Side-chain changes in a minibinder against a DUF4136 protein

Let us begin with an arginine. It stood on a strand of our target, a DUF4136 domain-containing protein from Flavobacteriales, and faced the acidic side chains of an 89-residue minibinder. Every structure and every verdict on binding here was computed, and none was measured.

Target sequence: MLKKILLLAFFGSLTFINAQEKDLLNVPNPIDFNGTEFYLIRAEQRSKTLFQQQYLPKDEELEKFNQIFEYTFLNKEIDIENAVRQKVEMVQEKQKEDKYAKVNVSESPDGSEYIVDYYISESPANGDSFVEYDIFRFKKFDNGTQKSFLMVNYGKRIYGDPKSAVKILAKQRDPLMTAMIEYKIPEIKVQTATTGSK

Starting binder: MPPRRHDFLEDFFEVIFDLGDPEVARRLLESPNAGNLIAAMREARERRERDPDIRIEDFEVVFRRGPRGEEVVGIYTAEEAEAARRRLR

Folding the sequences together gives this model.
């Protein structure tokens, strides 16, 4: 499994076939979010309990993209409020050096979900500067035998002048938040790794 | 291959559950002072890059009592953690 995933990631740099990754979570491919289809580019089991899947629109690459959609699934119970707090505090640390960094927290009416959305800016040494708007949706699950935790996140980057980028992203915030709040999270099913691939 | 976009919290989950001690994982998740935690995790990653024989489970977490609760001091190998604990006493 791990060697097959690494081989597919390697051939992914050749960028000829977008559907080489195998879904680990029973998540539809592509994902339809806010009128854009996001295709599975990478699926990885990072530990015994931690799974991550990354999706991009057609013709976008992990090295430089405008939009990204991700699932991060932890097949283990975690204190969701502390996970949310750590995410918020990471953005607050970023604020010390990034004047565009801003963070907001929303809680669902029944307390079962949280959304953390934020802006950050980056000026990488080997690439264009950008501002990124991210929405992280935090959700607990309990399937009767295992309690688990999911983050689903959407990110949008605008490259170029940060003042212009943040103004554009700010106008897009409310529709994007609505799209994330309304997004239907499927039933998560971890694929059985010990019996091999399907 | 281009580097994957990394989110700190995703890397944090990997660390806390690969350490294999649920009580340490809980204490890490509850720890205040995100700047200390970010620095500790960066240093631990760099330590492993310098020495490929070090695995995540070879690390210990050193905490201290701070004004807002237990804060991370660092994530170290056993020998380094012992030295750090002696200085904190």
């Amino acid at each position: 499994m791990l060697k097959k995933i690494l081989l597919l990631a390697f051939f992914g740099s050749l960028t000829f076939i977008n559907a080489q990754e195998k879904d680990l979570l029973n998540v539809p491919n592509p994902i339809d979010f806010n009128g854009t289809e996001f295709y599975l580019i990478r699926a990885e089991q990072r530990s015994k309990t931690l799974f991550q899947q990354q999706y991009l629109p057609k013709d976008e690459e992990l090295e430089k993209f405008n939009q990204i959609f991700e699932y991060t699934f932890l097949n283990k119970e975690i204190d969701i409020e502390n996970a949310v707090r750590q995410k918020v505090e990471m953005v607050q640390e970023k604020q010390k050096e990034d004047k565009y960094a801003k963070v907001n927290v929303s809680e669902s009416p029944d307390g079962s979900e949280y959304i953390v959305d934020y802006y950050i800016s980056e000026s990488p040494a080997n690439g264009d500067s950008f501002v990124e708007y991210d929405i992280f949706r935090f959700k607990k699950f309990d399937n009767g035998t295992q309690k688990s935790f999911l983050m689903v996140n959407y990110g949008k980057r605008i490259y170029g002048d940060p003042k212009s980028a943040v103004k554009i992203l700010a106008k897009q915030r409310d529709p994007l938040m609505t799209a994330m709040i309304e997004y239907k999270i499927p039933e998560i099913k971890v694929q059985t790794a010990t019996t091999g691939s399907k | 291959m281009p580097p994957r976009r990394h989110d700190f919290l995703e890397d944090f989950f990997e660390v806390i559950f690969d350490l294999g001690d649920p009580e340490v994982a809980r204490r890490l998740l509850e720890s205040p002072n995100a700047g200390n935690l970010i620095a500790a995790m960066r240093e631990a990653r760099e330590r492993r890059e310098r020495d490929p024989d070090i695995r995540i489970e070879d690390f210990e977490v050193v905490f201290r009592r701070g004004p807002r609760g237990e804060e991370v001091v660092g994530i170290y190998t056993a020998e380094e953690a012992e030295a750090a604990r002696r200085r904190l006493r």

That arginine was the target's Arg46. The binder's first helix lay between the strands around it and a target helix bearing Gln86, Lys87 and Met90. The binder's second and third helices also met that helix, while its N-terminal loop reached an acidic patch on the strands. Each round began from the best design so far.

Round 1. With L37H, in the binder's third helix, predicted affinity decreased. Leucine had only grazed the target's Gln86, and histidine did the same. Elsewhere, binder Phe13 lost contact with target Met151, and binder Ile38 with target Glu93. The more polar ring may have disturbed how the helices sat, though its own contacts did not explain the result. Leucine stayed.

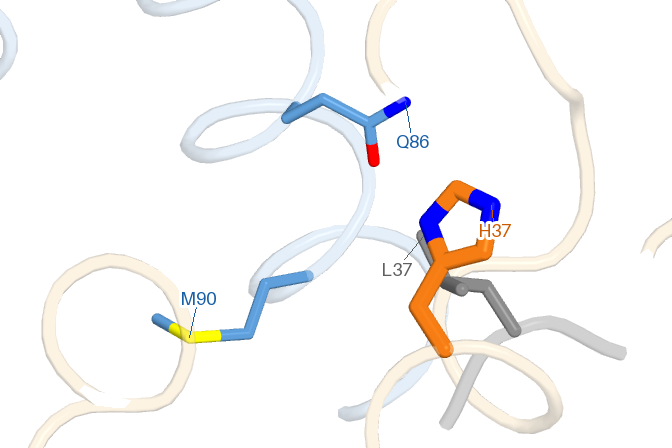
L37H beside target Gln86 and Met90, with the old side chain gray, the new one orange and target residues blue. In every panel, a dashed line is a polar contact in that particular model; the text follows the consensus of the predictions, so the two can differ.

Round 2. F13D, in the first helix, came out far behind in the prediction. Phenylalanine had occupied a hydrophobic pocket formed by the target's Leu50, Ile78, Ala83, Phe149 and Met151. With aspartate, the binder could not be placed reliably. Burying a carboxylate strips away its water, and this pocket probably offered nothing in return. The change was dropped.

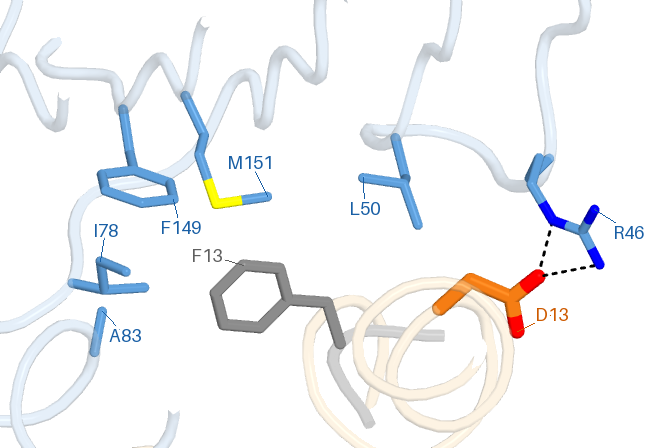
F13D among target Leu50, Ile78, Ala83, Phe149 and Met151.

Round 3. The pair R5M/A34H was predicted to diminish binding. In the binder's N-terminal loop, Arg5 had formed salt bridges with target Glu70, Glu132 and Asp134; methionine instead lay against target Met90, Val91, Lys94, Tyr118 and Ile120. In the third helix, Ala34 had rested on target Glu89, whereas histidine just brushed target Glu93. This round alone could not divide the blame, and neither change was kept.

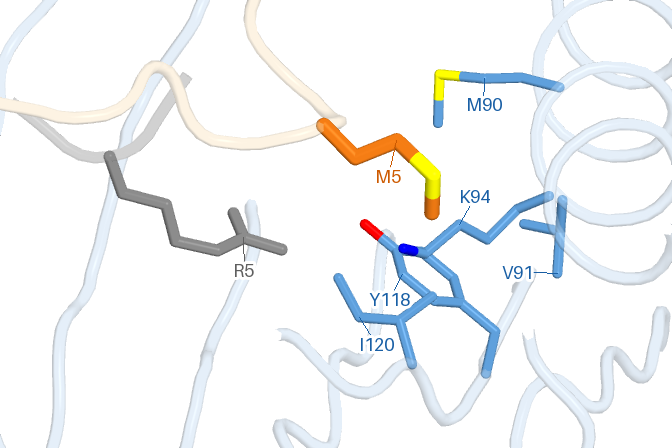
R5M near target Met90, Val91, Lys94, Tyr118 and Ile120, with the old binder laid onto the new pose.

Round 4. E30Q, at the end of the second helix, left predicted affinity about the same. Both residues hydrogen-bonded to the target's Arg85 through their backbone, which suggested that the side chain's charge mattered little here. The best design so far retained its glutamate.

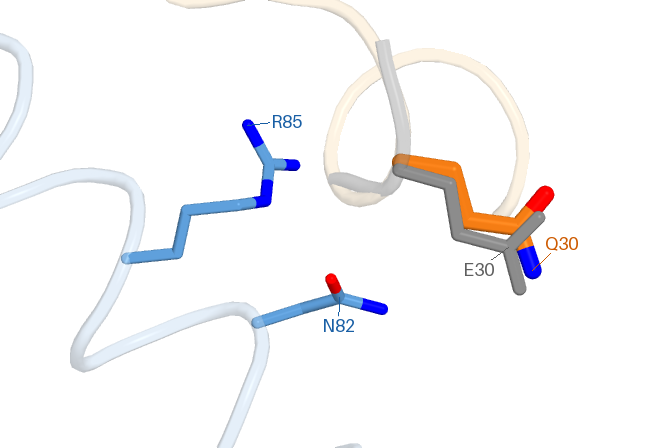
E30Q beside target Asn82 and Arg85.

Round 5. P2K, near the binder's N terminus, finished about level in the prediction. Neither proline nor lysine held a lasting contact with the target, so the added charge apparently found no partner. The binder's neighbouring Pro3 picked up a contact with target Glu63, to no evident benefit, and the change was not adopted.

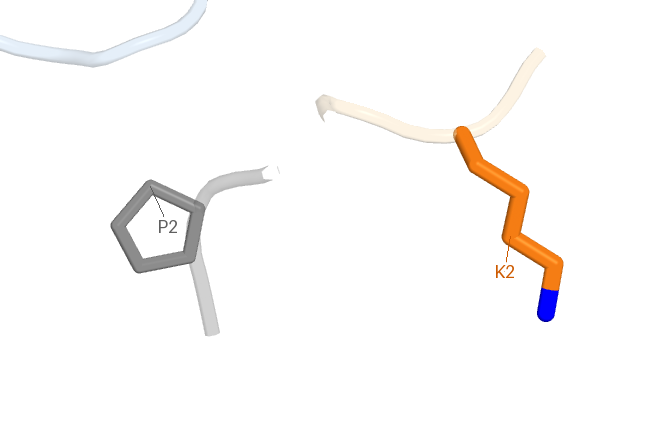
P2K, with the old binder laid onto the new pose and no target residue close enough to draw.

Round 6. F13L, back in the first helix, was predicted to boost binding. Leucine kept contact with the target's Leu50 and Phe149 but gave up Ile78, Ala83 and Met151, so the contacts alone did not explain the gain. Taken with the aspartate result, this suggested that the pocket favored a hydrophobic residue and accommodated leucine more comfortably than a rigid ring. Leu13 was carried forward.

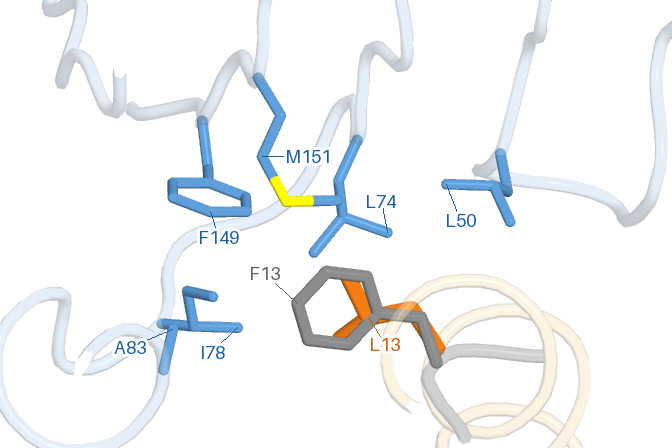
F13L among target Leu50, Leu74, Ile78, Ala83, Phe149 and Met151.

Round 7. D18A, toward the end of the first helix, came out ahead in the prediction. Aspartate had only skimmed the target's Ser47 and Lys48, and alanine made no persistent contact. Meanwhile, binder Asp7 gained contact with target Phe136, and binder Glu10 lost a salt bridge to target Arg46. Alanine favors a helix more than aspartate does, so the benefit may have arisen within the binder. Ala18 joined the best design so far.

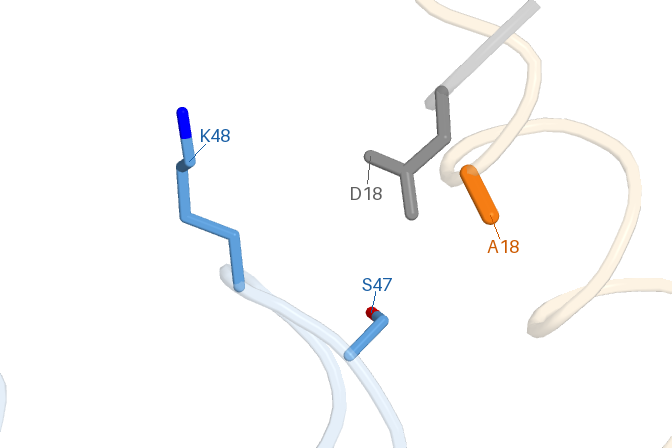
D18A beside target Ser47 and Lys48.

Round 8. With F12Y, also in the first helix, predicted affinity decreased sharply. Both rings leaned against the target's Gln86, and the contacts offered no explanation. One possibility is that tyrosine's hydroxyl entered a tight, largely nonpolar space without a hydrogen-bonding partner. The change was set aside.

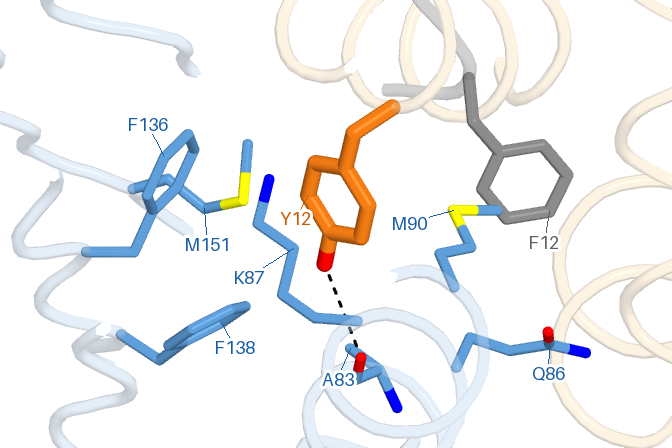
F12Y near target Gln86, Lys87, Met90 and Phe138, with the old binder laid onto the new pose.

Round 9. F8Q, at the start of the first helix, was predicted to diminish binding greatly. Phenylalanine had lain against the target's Met90, and the glutamine variant yielded no dependable arrangement of the complex. Aromatic rings pair well with methionine's polarizable side chain, and a polar amide probably could not replace that interaction. Phe8 remained.

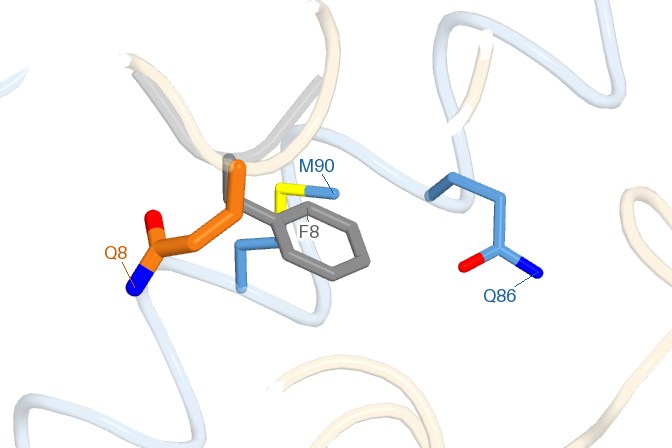
F8Q beside target Gln86 and Met90.

Round 10. D11G/E30S came out behind in the prediction. Glycine removed binder Asp11's salt bridge to target Arg46, while serine kept only a faint contact with target Arg85 in place of the backbone hydrogen bond. The binder shifted, and its Leu9 lost contact with target Phe138. Losing a charge pair and loosening the first helix with glycine were plausible causes, but neither change was tried alone. Both were discarded.

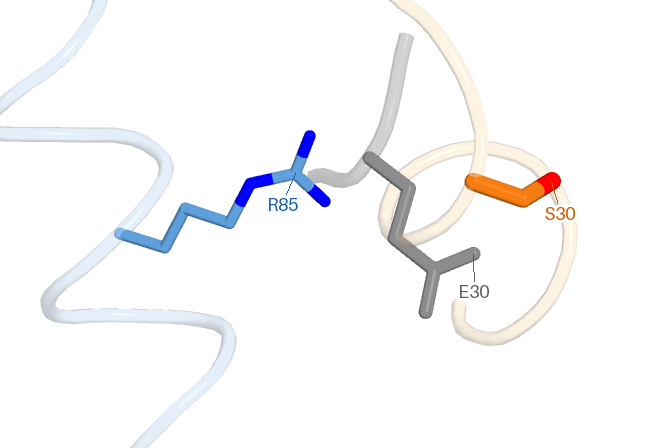
E30S beside target Arg85, with the old binder laid onto the new pose.

Round 11. With F17D, late in the first helix, predicted affinity increased. Phenylalanine had rested against the target's Leu74, Lys76 and Ile78. Aspartate still touched Leu74, but it also hydrogen-bonded to target Ser47 and Thr49 and to the backbone of Lys48, Thr49 and Leu50, and formed a salt bridge with Lys76. Compare this with the same substitution at binder position 13: here, a turn rich in hydrogen-bond donors could apparently repay the carboxylate for its lost water. Asp17 was kept.

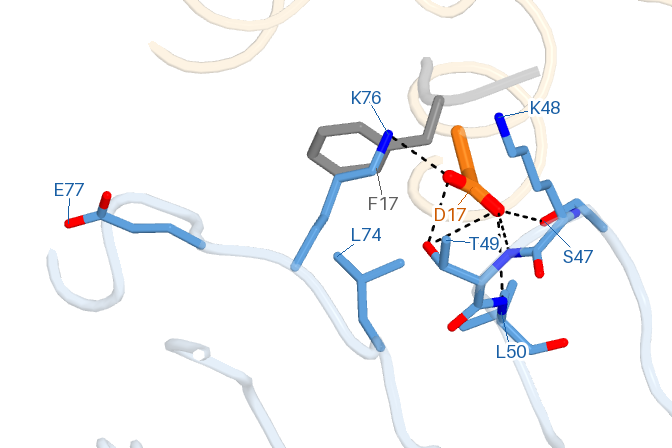
F17D among target Ser47, Lys48, Thr49, Leu50, Leu74 and Lys76.

Round 12. E14D shortened a first-helix side chain by one carbon, and the design came out far behind in the prediction. Glutamate had both lain along the target's Arg46 and formed a salt bridge with it; aspartate preserved only the bridge. The binder moved, and its Arg4 lost a salt bridge to target Glu44. Charge alone seemed insufficient, with glutamate's reach probably helping to position the helix. Glu14 stayed.

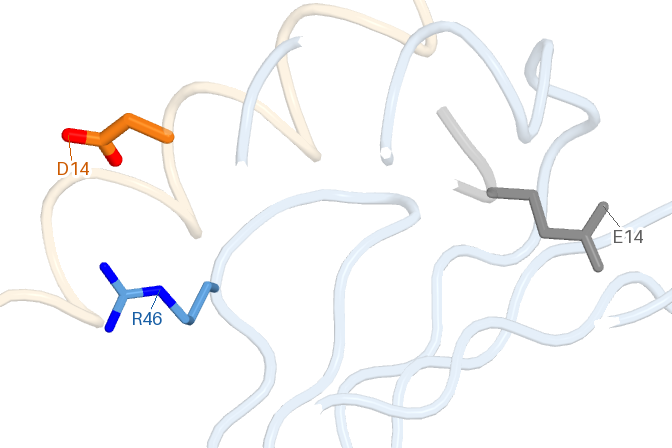
E14D beside target Arg46, with the old binder laid onto the new pose.

Round 13. F12L/M41L, in the first and third helices, was predicted to boost binding. Binder position 12 went from resting on target Gln86 to lightly touching it and Met90. Position 41, previously without a stable contact, now grazed Met90 too. The binder's Ala34 and Leu37 also settled against that methionine, and its Ser31 gained a hydrogen bond to Gln86. The pair may have let the helices fit more snugly, though neither change could be credited alone. Both were carried forward.

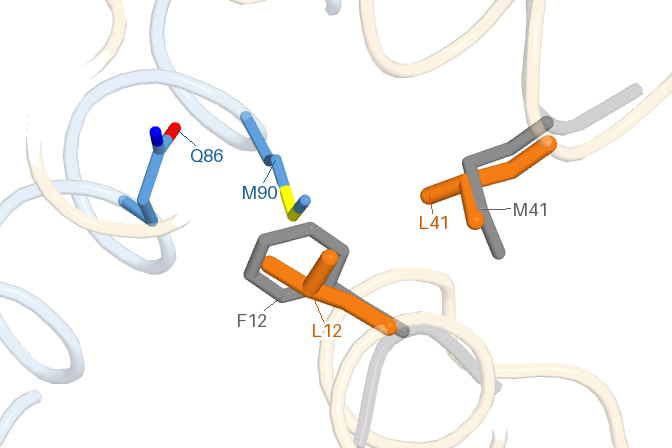
F12L/M41L beside target Gln86 and Met90.

Round 14. With D17K/L28S, predicted affinity decreased steeply. Binder Asp17 had engaged the target's Ser47 turn and Lys76, and binder Leu28, in the second helix, had made a backbone hydrogen bond to target Gln86. The variant had no trustworthy placement. Lysine could have been repelled by Lys76, and serine could have weakened the binder's own packing, but the effects were not separated. Neither change was retained.

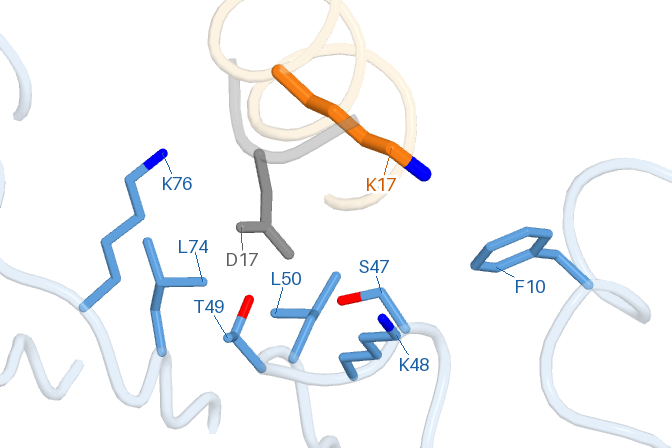
D17K among target Ser47, Lys48, Thr49, Leu50, Leu74 and Lys76.

Round 15. R5M, this time alone, made little difference to predicted affinity. The binder's Arg5 gave up its salt bridges to target Glu70, Glu132 and Asp134, and methionine lay against target Lys94. The pose altered, and binder Arg4 paired with Glu70, perhaps compensating. This pointed toward A34H as the liability in round 3, although the surrounding design had changed since then. Arginine stayed.

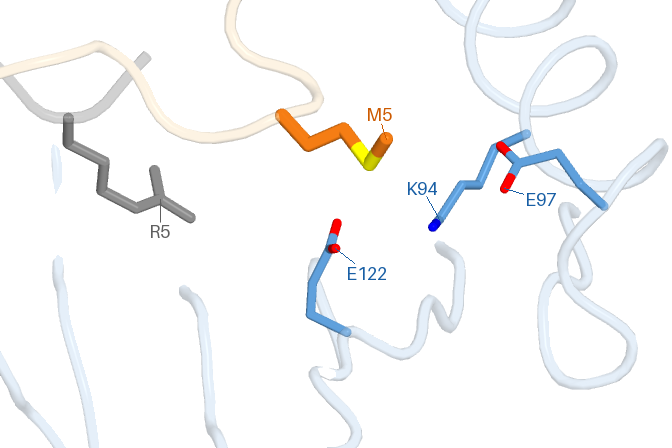
R5M near target Lys94, Glu97 and Glu122, with the old binder laid onto the new pose.

Round 16. P2W came out roughly even with the best design so far in the prediction. Proline had by now acquired a backbone hydrogen bond to the target's Arg42, and tryptophan exchanged it for contact with target Glu63. Together with the lysine result, this suggested a permissive end of the chain. The change was not taken up.

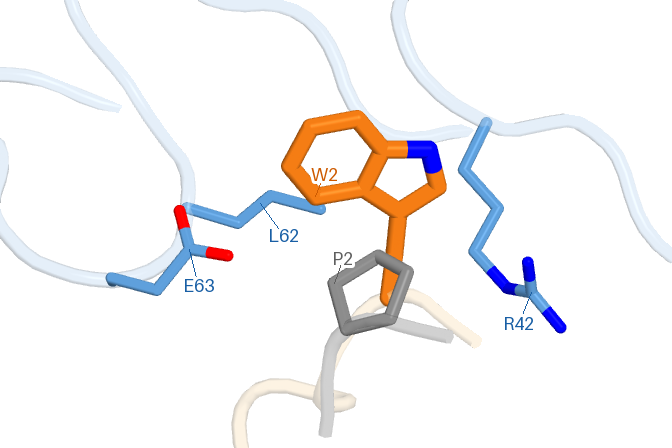
P2W near target Arg42, Leu62 and Glu63.

Round 17. With R5I, predicted affinity was essentially unchanged. Arginine's salt bridges and its contacts with target Phe65 and Ile68 gave way to glancing contacts with target Glu132 and Arg157. As with methionine, losing the bridges cost little. Perhaps their value had been offset by the price of shedding water and by the like charge of Arg157. Arg5 was retained.

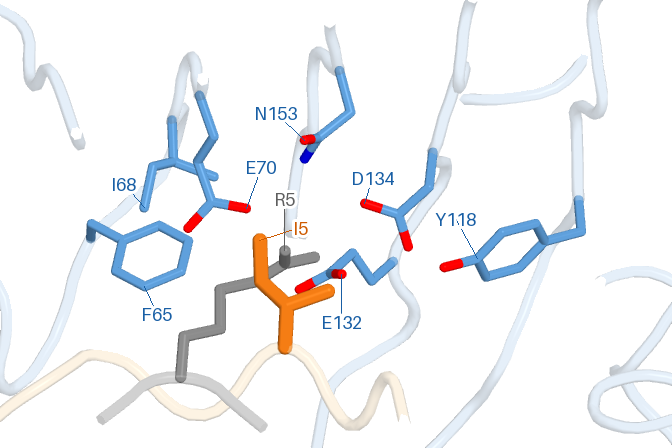
R5I near target Phe65, Ile68, Glu70, Glu132 and Asp134, with the old binder laid onto the new pose.

The best design overall was the one from round 13, carrying F12L/F13L/F17D/D18A/M41L. It came out far ahead of the start in the prediction, and its interface was modelled with confidence.

Final binder: MPPRRHDFLEDLLEVIDALGDPEVARRLLESPNAGNLIAALREARERRERDPDIRIEDFEVVFRRGPRGEEVVGIYTAEEAEAARRRLR

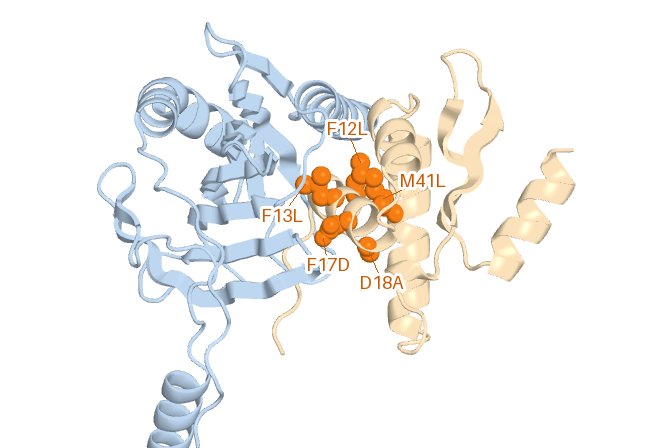
The final complex, with the target pale blue, the binder pale orange and side chains that differ from the start as orange spheres.

So what did this target want from a binder? The predictions favored a first helix that combined hydrophobic and acidic side chains. On the hydrophobic side, binder Phe8 met target Met90, and leucine at position 13 suited the pocket at target Leu50 and Phe149. Binder Leu9 lay against target Phe138 and Met151, though it was never varied. Leucines at binder positions 12 and 41 were favored as a pair, with the third helix gathered around Met90.

On the acidic side, the predictions favored aspartate at binder position 17, facing the target's Ser47 turn and Lys76, and the full length of glutamate at position 14, against target Arg46. Binder Asp11 paired with that same arginine, while position 18 did better as alanine. Binder positions 2 and 5 tolerated quite different side chains, and position 30 accepted glutamine.

The things to avoid in the binder, according to the predictions, were aspartate at 13 or 14, glutamine at 8, tyrosine at 12 and histidine at 37. Lysine at 17, glycine at 11 and histidine at 34 were also suspect, although each was seen only alongside another change.